# Editing a minibinder against a Flavobacterium DUF695 domain-containing protein

The target is a DUF695 domain-containing protein from Flavobacterium, possibly just one domain of it.

Target sequence: MKNNANHFWDWFINHKNKFKNLKDLNPKEQTYYLFWLDWHLQFYFRGMEYTLIFPKFKNQKVQLIITASGNKELLQKAIDLEKTAPKLRDWKFTAVIKPQQYIDDIKIAVEKP

Starting binder: MPSLEEFREIVEEVFDENEDLLDPYSPEDIEVMRRALLGPASAYAYMPRREKRLFEEIREAVFERLIERGFL

Co-folded model of the target and the binder:
Amino acid sequence: MKNNANHFWDWFINHKNKFKNLKDLNPKEQTYYLFWLDWHLQFYFRGMEYTLIFPKFKNQKVQLIITASGNKELLQKAIDLEKTAPKLRDWKFTAVIKPQQYIDDIKIAVEKP
Amino acid sequence: MPSLEEFREIVEEVFDENEDLLDPYSPEDIEVMRRALLGPASAYAYMPRREKRLFEEIREAVFERLIERGFL
């Protein structure tokens, strides 16, 4: 449990700059990093989903939203992952409960001014 | 992490090493497991419960192989 969360964060930290600059990567590299993000989240706990939110302005934080759909165990696992998240200058990490239909279709979003 | 082609090769190695566990399953069922390892989590949702337990065991073996190879 804590060990599995730590494995996820150790992996994520090693690649955080790629995720921060994901929009600047070519489509093949984007696919590669999104595959591994999904893979490591599923390994942490099956059914875990995410959304990356990129700020409009470069000096603002990129947000990784970790989403749990509708069941108590999945919600608790998302909260546990958020609680163990590292404090990183360029990143904001948030666990949310999503309505099942609302977030499934959005993996990458950009904040509007 | 490995290239996606290297990862596919690792997955095949793990399947080969666990042929005895896979023997009761049809080639179609095994392909569903392979796709779930190499693709999105939605493929996992369509597995029978028995296959899900085996799938998780195979996935753990893949994770251990990634550590062994120095990717994690």
């Amino acid at each position: 449990m804590k060990n599995n969360a730590n494995h996820f964060w150790d992996w994520f930290i090693n690649h955080k700059n790629k995720f921060k600059n994901l929009k600047d990567l070519n489509p093949k590299e984007q696919t590669y990093y999104l595959f591994w993000l999904d893979w490591h989240l599923q390994f942490y706990f099956r059914g875990m989903e995410y959304t990356l939110i990129f700020p409009k302005f470069k000096n603002q934080k990129v947000q990784l939203i970790i989403t749990a759909s509708g069941n108590k165990e999945l919600l608790q696992k998302a909260i546990d992952l958020e609680k163990t998240a590292p404090k990183l200058r360029d990143w904001k990490f948030t666990a949310v409960i999503k309505p099942q239909q609302y977030i499934d279709d959005i993996k990458i979003a950009v904040e509007k001014p | 992490m490995p290239s996606l082609e290297e990862f596919r090769e690792i997955v095949e190695e793990v399947f080969d090493e666990n042929e005895d566990l896979l023997d009761p399953y049809s080639p179609e069922d095994i392909e569903v497991m392979r796709r779930a390892l190499l693709g999105p989590a939605s493929a996992y949702a369509y597995m029978p419960r028995r296959e899900k337990r085996l799938f998780e065991e195979i996935r753990e073996a893949v994770f251990e192989r990634l550590i062994e190879r120095g990717f994690l």

All structures and binding changes here are computed predictions, not measurements.

## Helix 3 and the target's aromatic patch

The first variant changes the binder's L to K at position 38 and R to Q at position 59. So here's the deal: it is predicted to bind about the same, and the starting design stays. Position 38, in helix 2, only grazes target F35 either way. In helix 3, Q59 still rests on target F43 but lacks the arginine's hydrogen bond to the backbone of target Q42, so that bond looks dispensable.

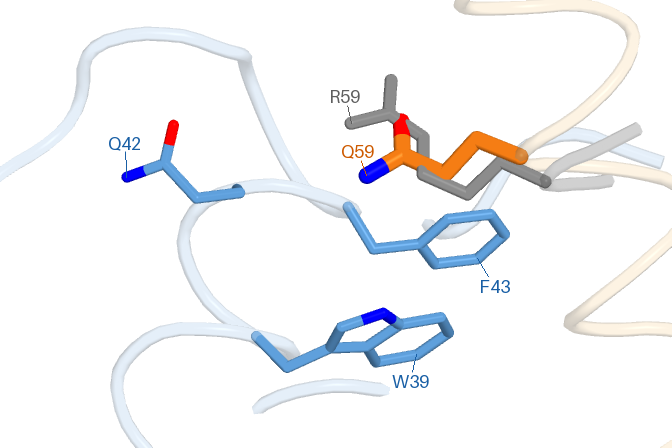
R to Q at position 59 beside target W39, Q42 and F43, with the old side chain gray, the new one orange and target residues blue. These views use one predicted model apiece and draw its polar contacts as dashes; a bond that most other predictions lack is treated as absent in the text.

For F to Y at position 7 with R to F at position 59, predicted binding is much higher, making this the best design so far. Y7, in helix 1, keeps its ring against target F35, W36 and W39 and adds a hydrogen bond to W39. F59 gives up the backbone bond but packs against target W39, Q42, F43 and R46. Rings plausibly suit this aromatic surface, though the two edits can't be separated here.

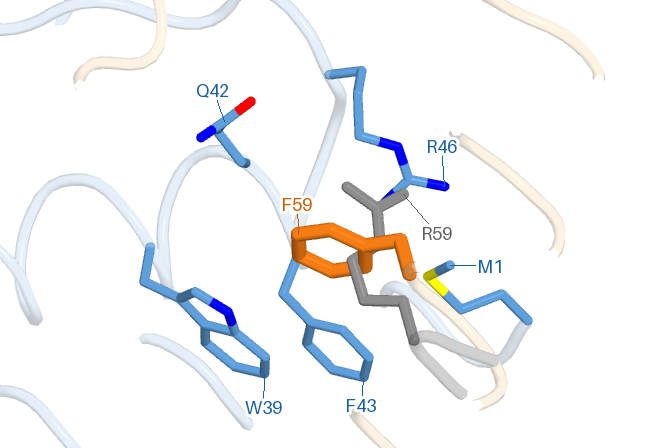
R to F at position 59, with target M1, W39, Q42, F43 and R46.

## Helix 2 and the loop after it

According to the prediction, L to R at position 38 with A to S at position 41 makes the binder worse at holding the target, so both are dropped. R38 skims target F35 just as leucine does. In the loop, S41 stays against target Q42 but lacks the alanine's backbone hydrogen bond to target D38. These small shifts don't clearly explain the decline.

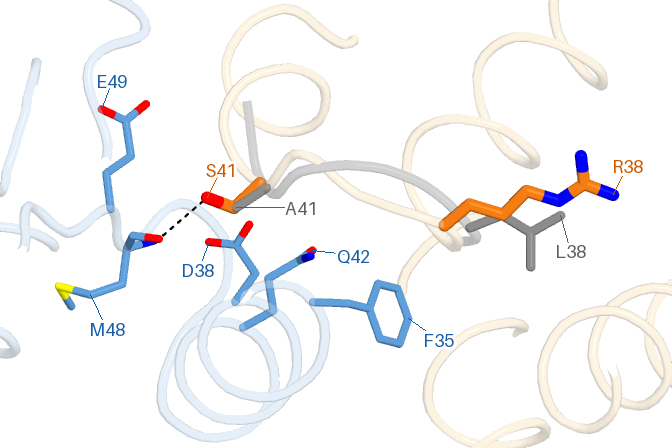
A to S at position 41 and L to R at position 38, near target F35, D38, Q42, M48 and E49.

Here's the deal with A to E at position 36 plus E to I at position 56: predicted binding is far worse, and neither stays. The binder shifts on the target. Position 56, in helix 3, trades its salt bridge with target R46 for packing on target K28 and Y32, while position 36 goes from no steady contact to brushing target Y32 and W36. Either edit could be what upsets the original pose.

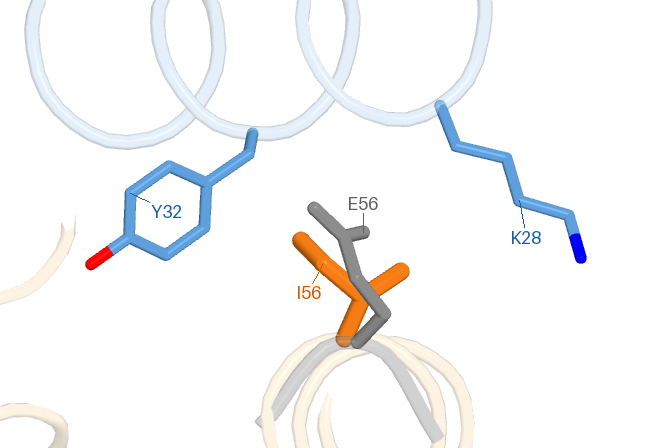
E to I at position 56, with target K28 and Y32 and the old binder laid onto the new pose.

For A to S at position 41 with A to R at position 45, predicted binding is steady, so the best design so far stands. This time S41 keeps the backbone bond to target D38 and adds hydrogen bonds to D38 and Q42. R45 forms a salt bridge with target E49, where alanine has no steady contact. Exposed polar contacts compete with water, which may be why they add so little.

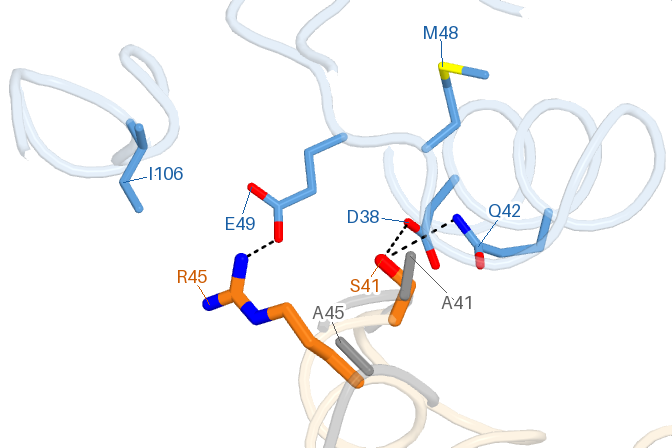
A to S at position 41 and A to R at position 45, near target D38, Q42, M48, E49 and I106.

Next come L to E at position 21, G to Y at position 39 and A to R at position 45. The prediction has this variant holding the target better, and it becomes the best design so far. Position 21 stays off the interface, and Y39 loses the glycine's light touch on target F35 and D38. R45 makes a backbone hydrogen bond to target R46. The contacts don't single out a cause.

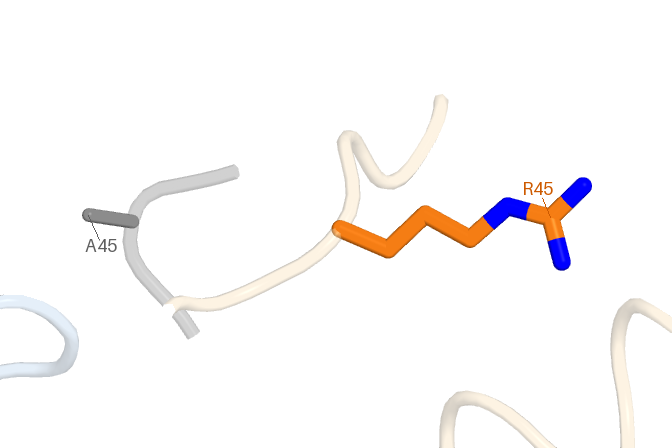
A to R at position 45, with the old binder laid onto the new pose and no target residue close enough to draw.

## Helix 3 around target F43 and R46

So here's the deal with E to N at position 56 and F to A at position 63: the variant is predicted to bind better, and it takes over as the best design so far. The pose shifts. N56 hydrogen-bonds to target R46, which E56 no longer reaches in the preceding design. A63 still meets target W39 and F43 but gives up the phenylalanine's contacts with target M1 and H7.

Meanwhile, binder F59 packs on target R46 again, and binder E60 forms a salt bridge with it. The smaller side chain at 63 may let helix 3 settle differently, but neither edit is tested alone.

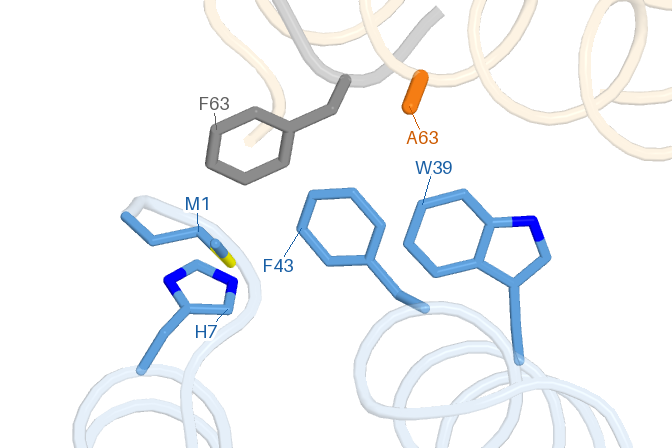
F to A at position 63, with target M1, H7, W39 and F43.

For D to G at position 23 with E to D at position 60, computed binding is level, and neither is kept. Position 23 is away from the target in both forms. D60 preserves the salt bridge with target R46, suggesting that either length of acid can reach.

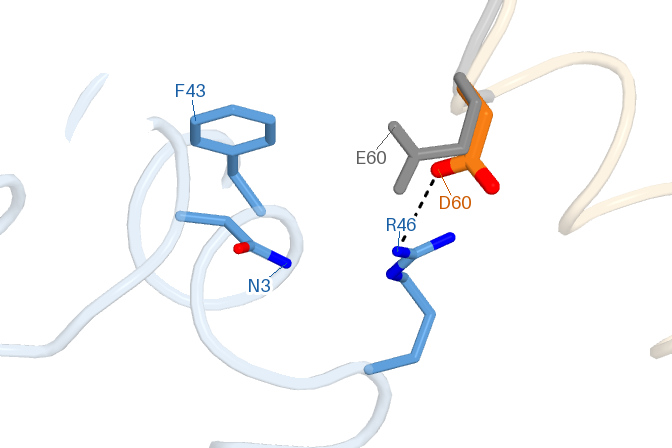
E to D at position 60, with target N3, F43 and R46.

## Helix 1, the chain ends and the outskirts

According to the prediction, L to V at position 4, N to Q at position 56 and L to I at position 72 together make the binder much worse at holding the target. All are discarded. V4 loses the leucine's packing on target Y32, F35 and W36. Q56 lies against target R46 without the hydrogen bond, and the salt bridge from binder E60 goes too. At the binder's tip, I72 keeps target W39 and H40 but loses F43. Each swap looks conservative, yet each gives something up, so the blame can't be assigned.

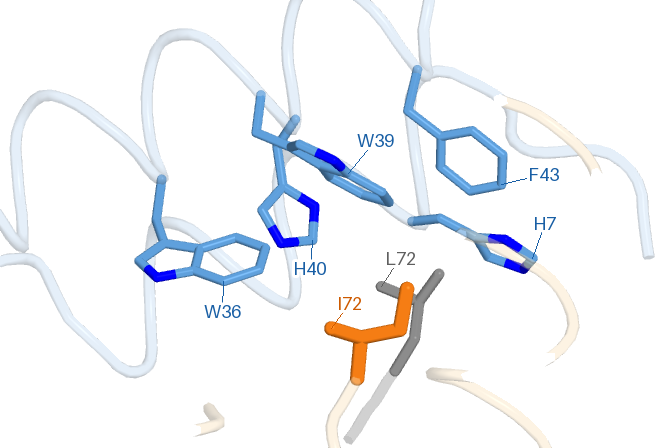
L to I at position 72, with target H7, W36, W39, H40 and F43.

Here's the deal with Y to I at position 7 and L to V at position 38: modelled binding is far worse, and the pair is rejected. I7 reaches only target F35, losing the tyrosine's packing on W36 and W39 and its hydrogen bond. V38 remains marginal against target F35. The missing ring is the likelier cause, since isoleucine offers no broad, flat face to the tryptophans.

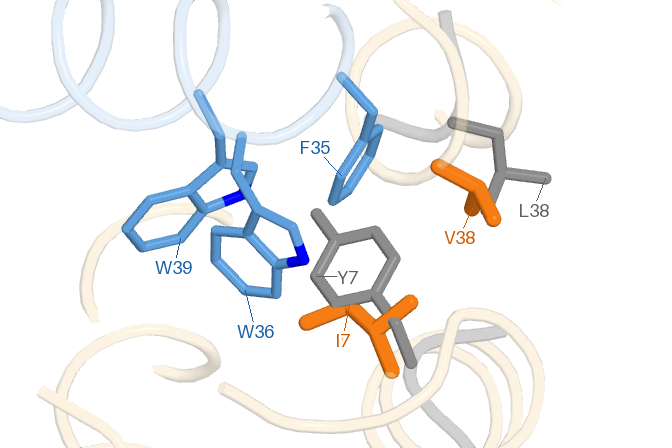
Y to I at position 7 and L to V at position 38, with target F35, W36 and W39.

For E to R at position 9 with V to L at position 32, predicted binding is unchanged, so nothing carries forward. Neither position has a steady target contact before or after, which probably explains why even a charge reversal passes unnoticed.

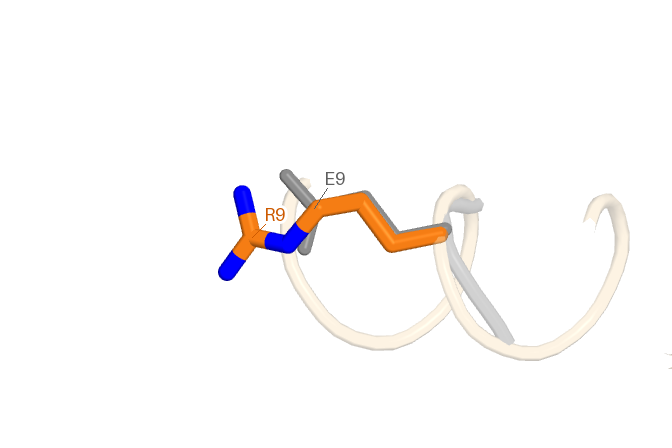
E to R at position 9, with no target residue near enough to show.

According to the prediction, S to G at position 42 with I to K at position 67 leaves the binder no better or worse at holding the target. Both are set aside. G42, in the loop, gains only a faint touch on target E49, and position 67, in helix 3, has no lasting contact either way.

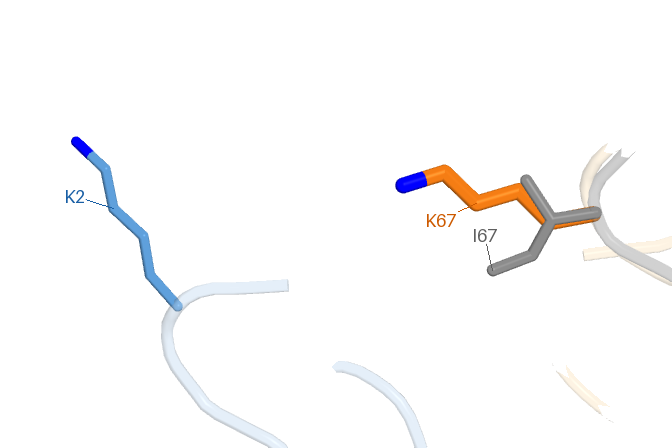
I to K at position 67, with target K2.

## The central loop and its neighboring helices

Now take E to L at position 21, Y to G at position 39 and F to R at position 59, all returns to the starting residues. The deal here is that predicted binding is far worse, so the best design so far stays. Position 21 remains out of contact, and position 39 grazes target F35 in both forms.

R59 regains its hydrogen bond to the backbone of target Q42, but loses the ring's packing on target W39 and F43 and puts a positive charge beside target R46. Binder E60 also loses its salt bridge. That points to position 59, although the other reversions may contribute.

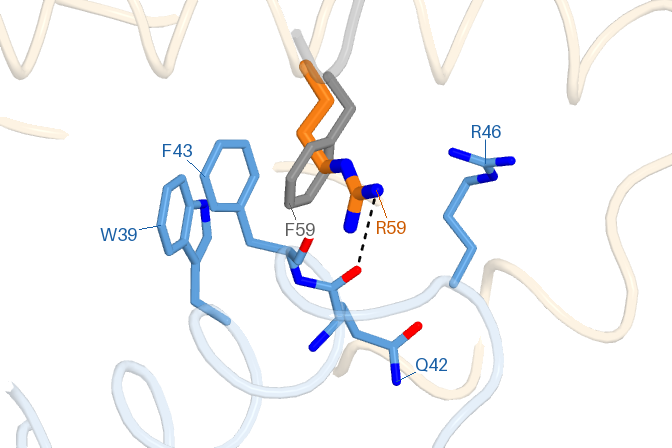
F to R at position 59, with target W39, Q42, F43 and R46.

For P to G at position 40, E to A at position 51 and F to Y at position 55, expected binding is steady, and none is adopted. G40 only brushes target F35 and D38, whereas proline packs on both and on Q42. Position 51 makes no steady contact, and Y55 sits more firmly on target R46 than phenylalanine does. The loss and gain may offset each other, or both may be minor.

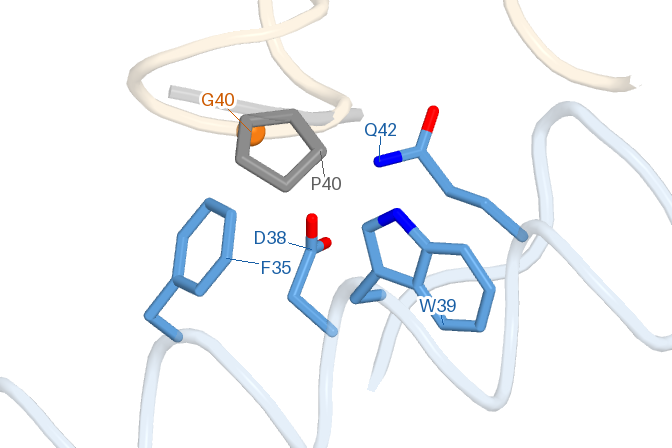
P to G at position 40, with target F35, D38, W39 and Q42.

The prediction says L to I at position 4 with L to W at position 66 makes the binder much worse at holding the target, so both are left behind. I4 keeps target Y32 and F35 but loses W36. W66, in helix 3, keeps target W36 but loses W39, despite being larger. Shape seems to matter more than bulk here, though neither edit is isolated.

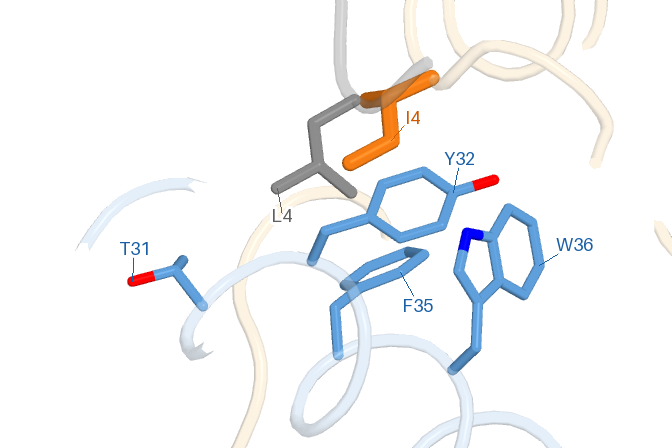
L to I at position 4, with target T31, Y32, F35 and W36.

So here's the deal with A to P at position 41 and R to I at position 45: the variant is predicted to bind about the same and isn't kept. P41 turns the alanine's glancing contacts into packing on target D38 and Q42. I45 just grazes target G47, giving up the salt bridge with target E49 and packing on I103 that R45 has in the best design so far. That bridge appears optional.

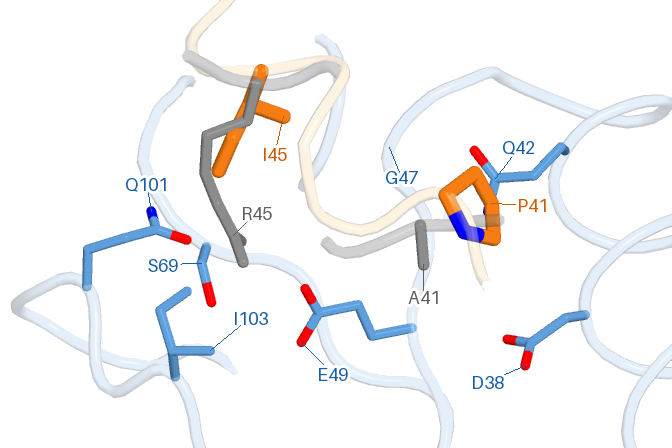
A to P at position 41 and R to I at position 45, near target D38, Q42, G47, E49 and I103.

For Y to F at position 39 with Y to K at position 46, predicted binding holds level, and both tyrosines stay. Position 39 swaps a light touch on target F35 for one on D38, and binder position 46 has no steady contact either way. Neither hydroxyl seems needed.

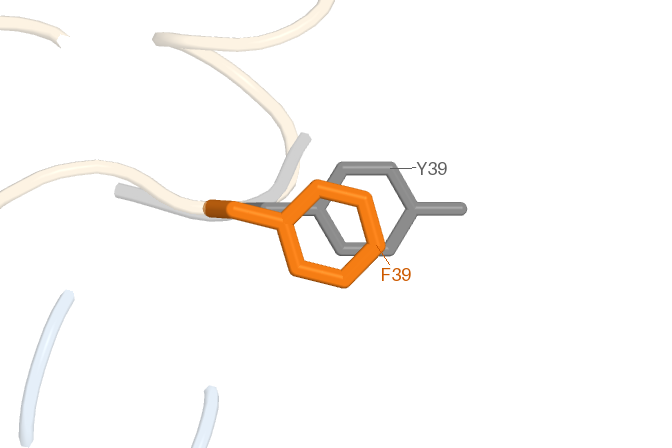
Y to F at position 39, with no target residue in drawing range.

According to the prediction, A to I at position 41 with E to D at position 60 makes no real difference to holding the target, so neither is retained. I41 replaces the alanine's faint contacts with packing on target D38 and a backbone hydrogen bond to it. D60 again keeps the salt bridge with target R46. Both sites appear to have some latitude.

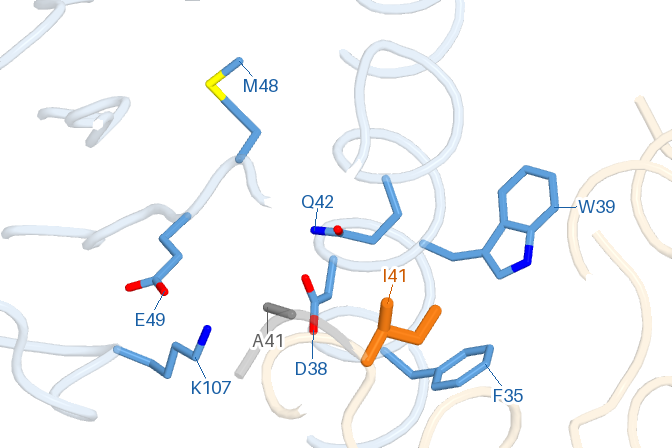
A to I at position 41, with target residues including F35, D38, Q42, E49 and K107.

## The interface as a whole

The overall best design carries Y7, E21, Y39, R45, N56, F59 and A63. It is predicted to bind far better than the start, with a confidently modelled interface.

Final binder: MPSLEEYREIVEEVFDENEDELDPYSPEDIEVMRRALLYPASAYRYMPRREKRLFNEIFEAVAERLIERGFL

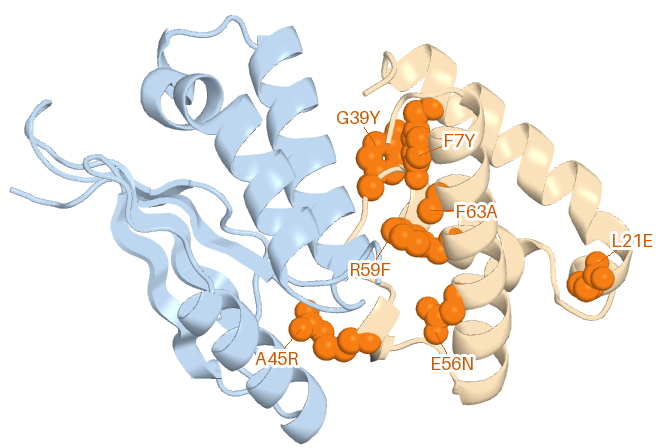
The final complex, with the target pale blue, the binder pale orange and side chains that differ from the start as orange spheres.

The predictions favor close coverage of the target's aromatic patch: Y32, F35, W36, W39 and F43. On the binder, that means rings at positions 7 and 59 (tyrosine and phenylalanine here), leucines at 4, 66 and 72, and room for a small residue at 63. Beside the patch, they favor meeting target R46 with asparagine at 56 and either acid at 60. Binder positions 40, 41 and 45 are more forgiving, and extra polar contacts in that loop bring no clear predicted gain by themselves.

The things to avoid, all inferred from combined edits, are valine or isoleucine at 4, losing the ring at 7, arginine at 59 next to target R46, isoleucine or glutamine at 56, tryptophan at 66 and isoleucine at 72.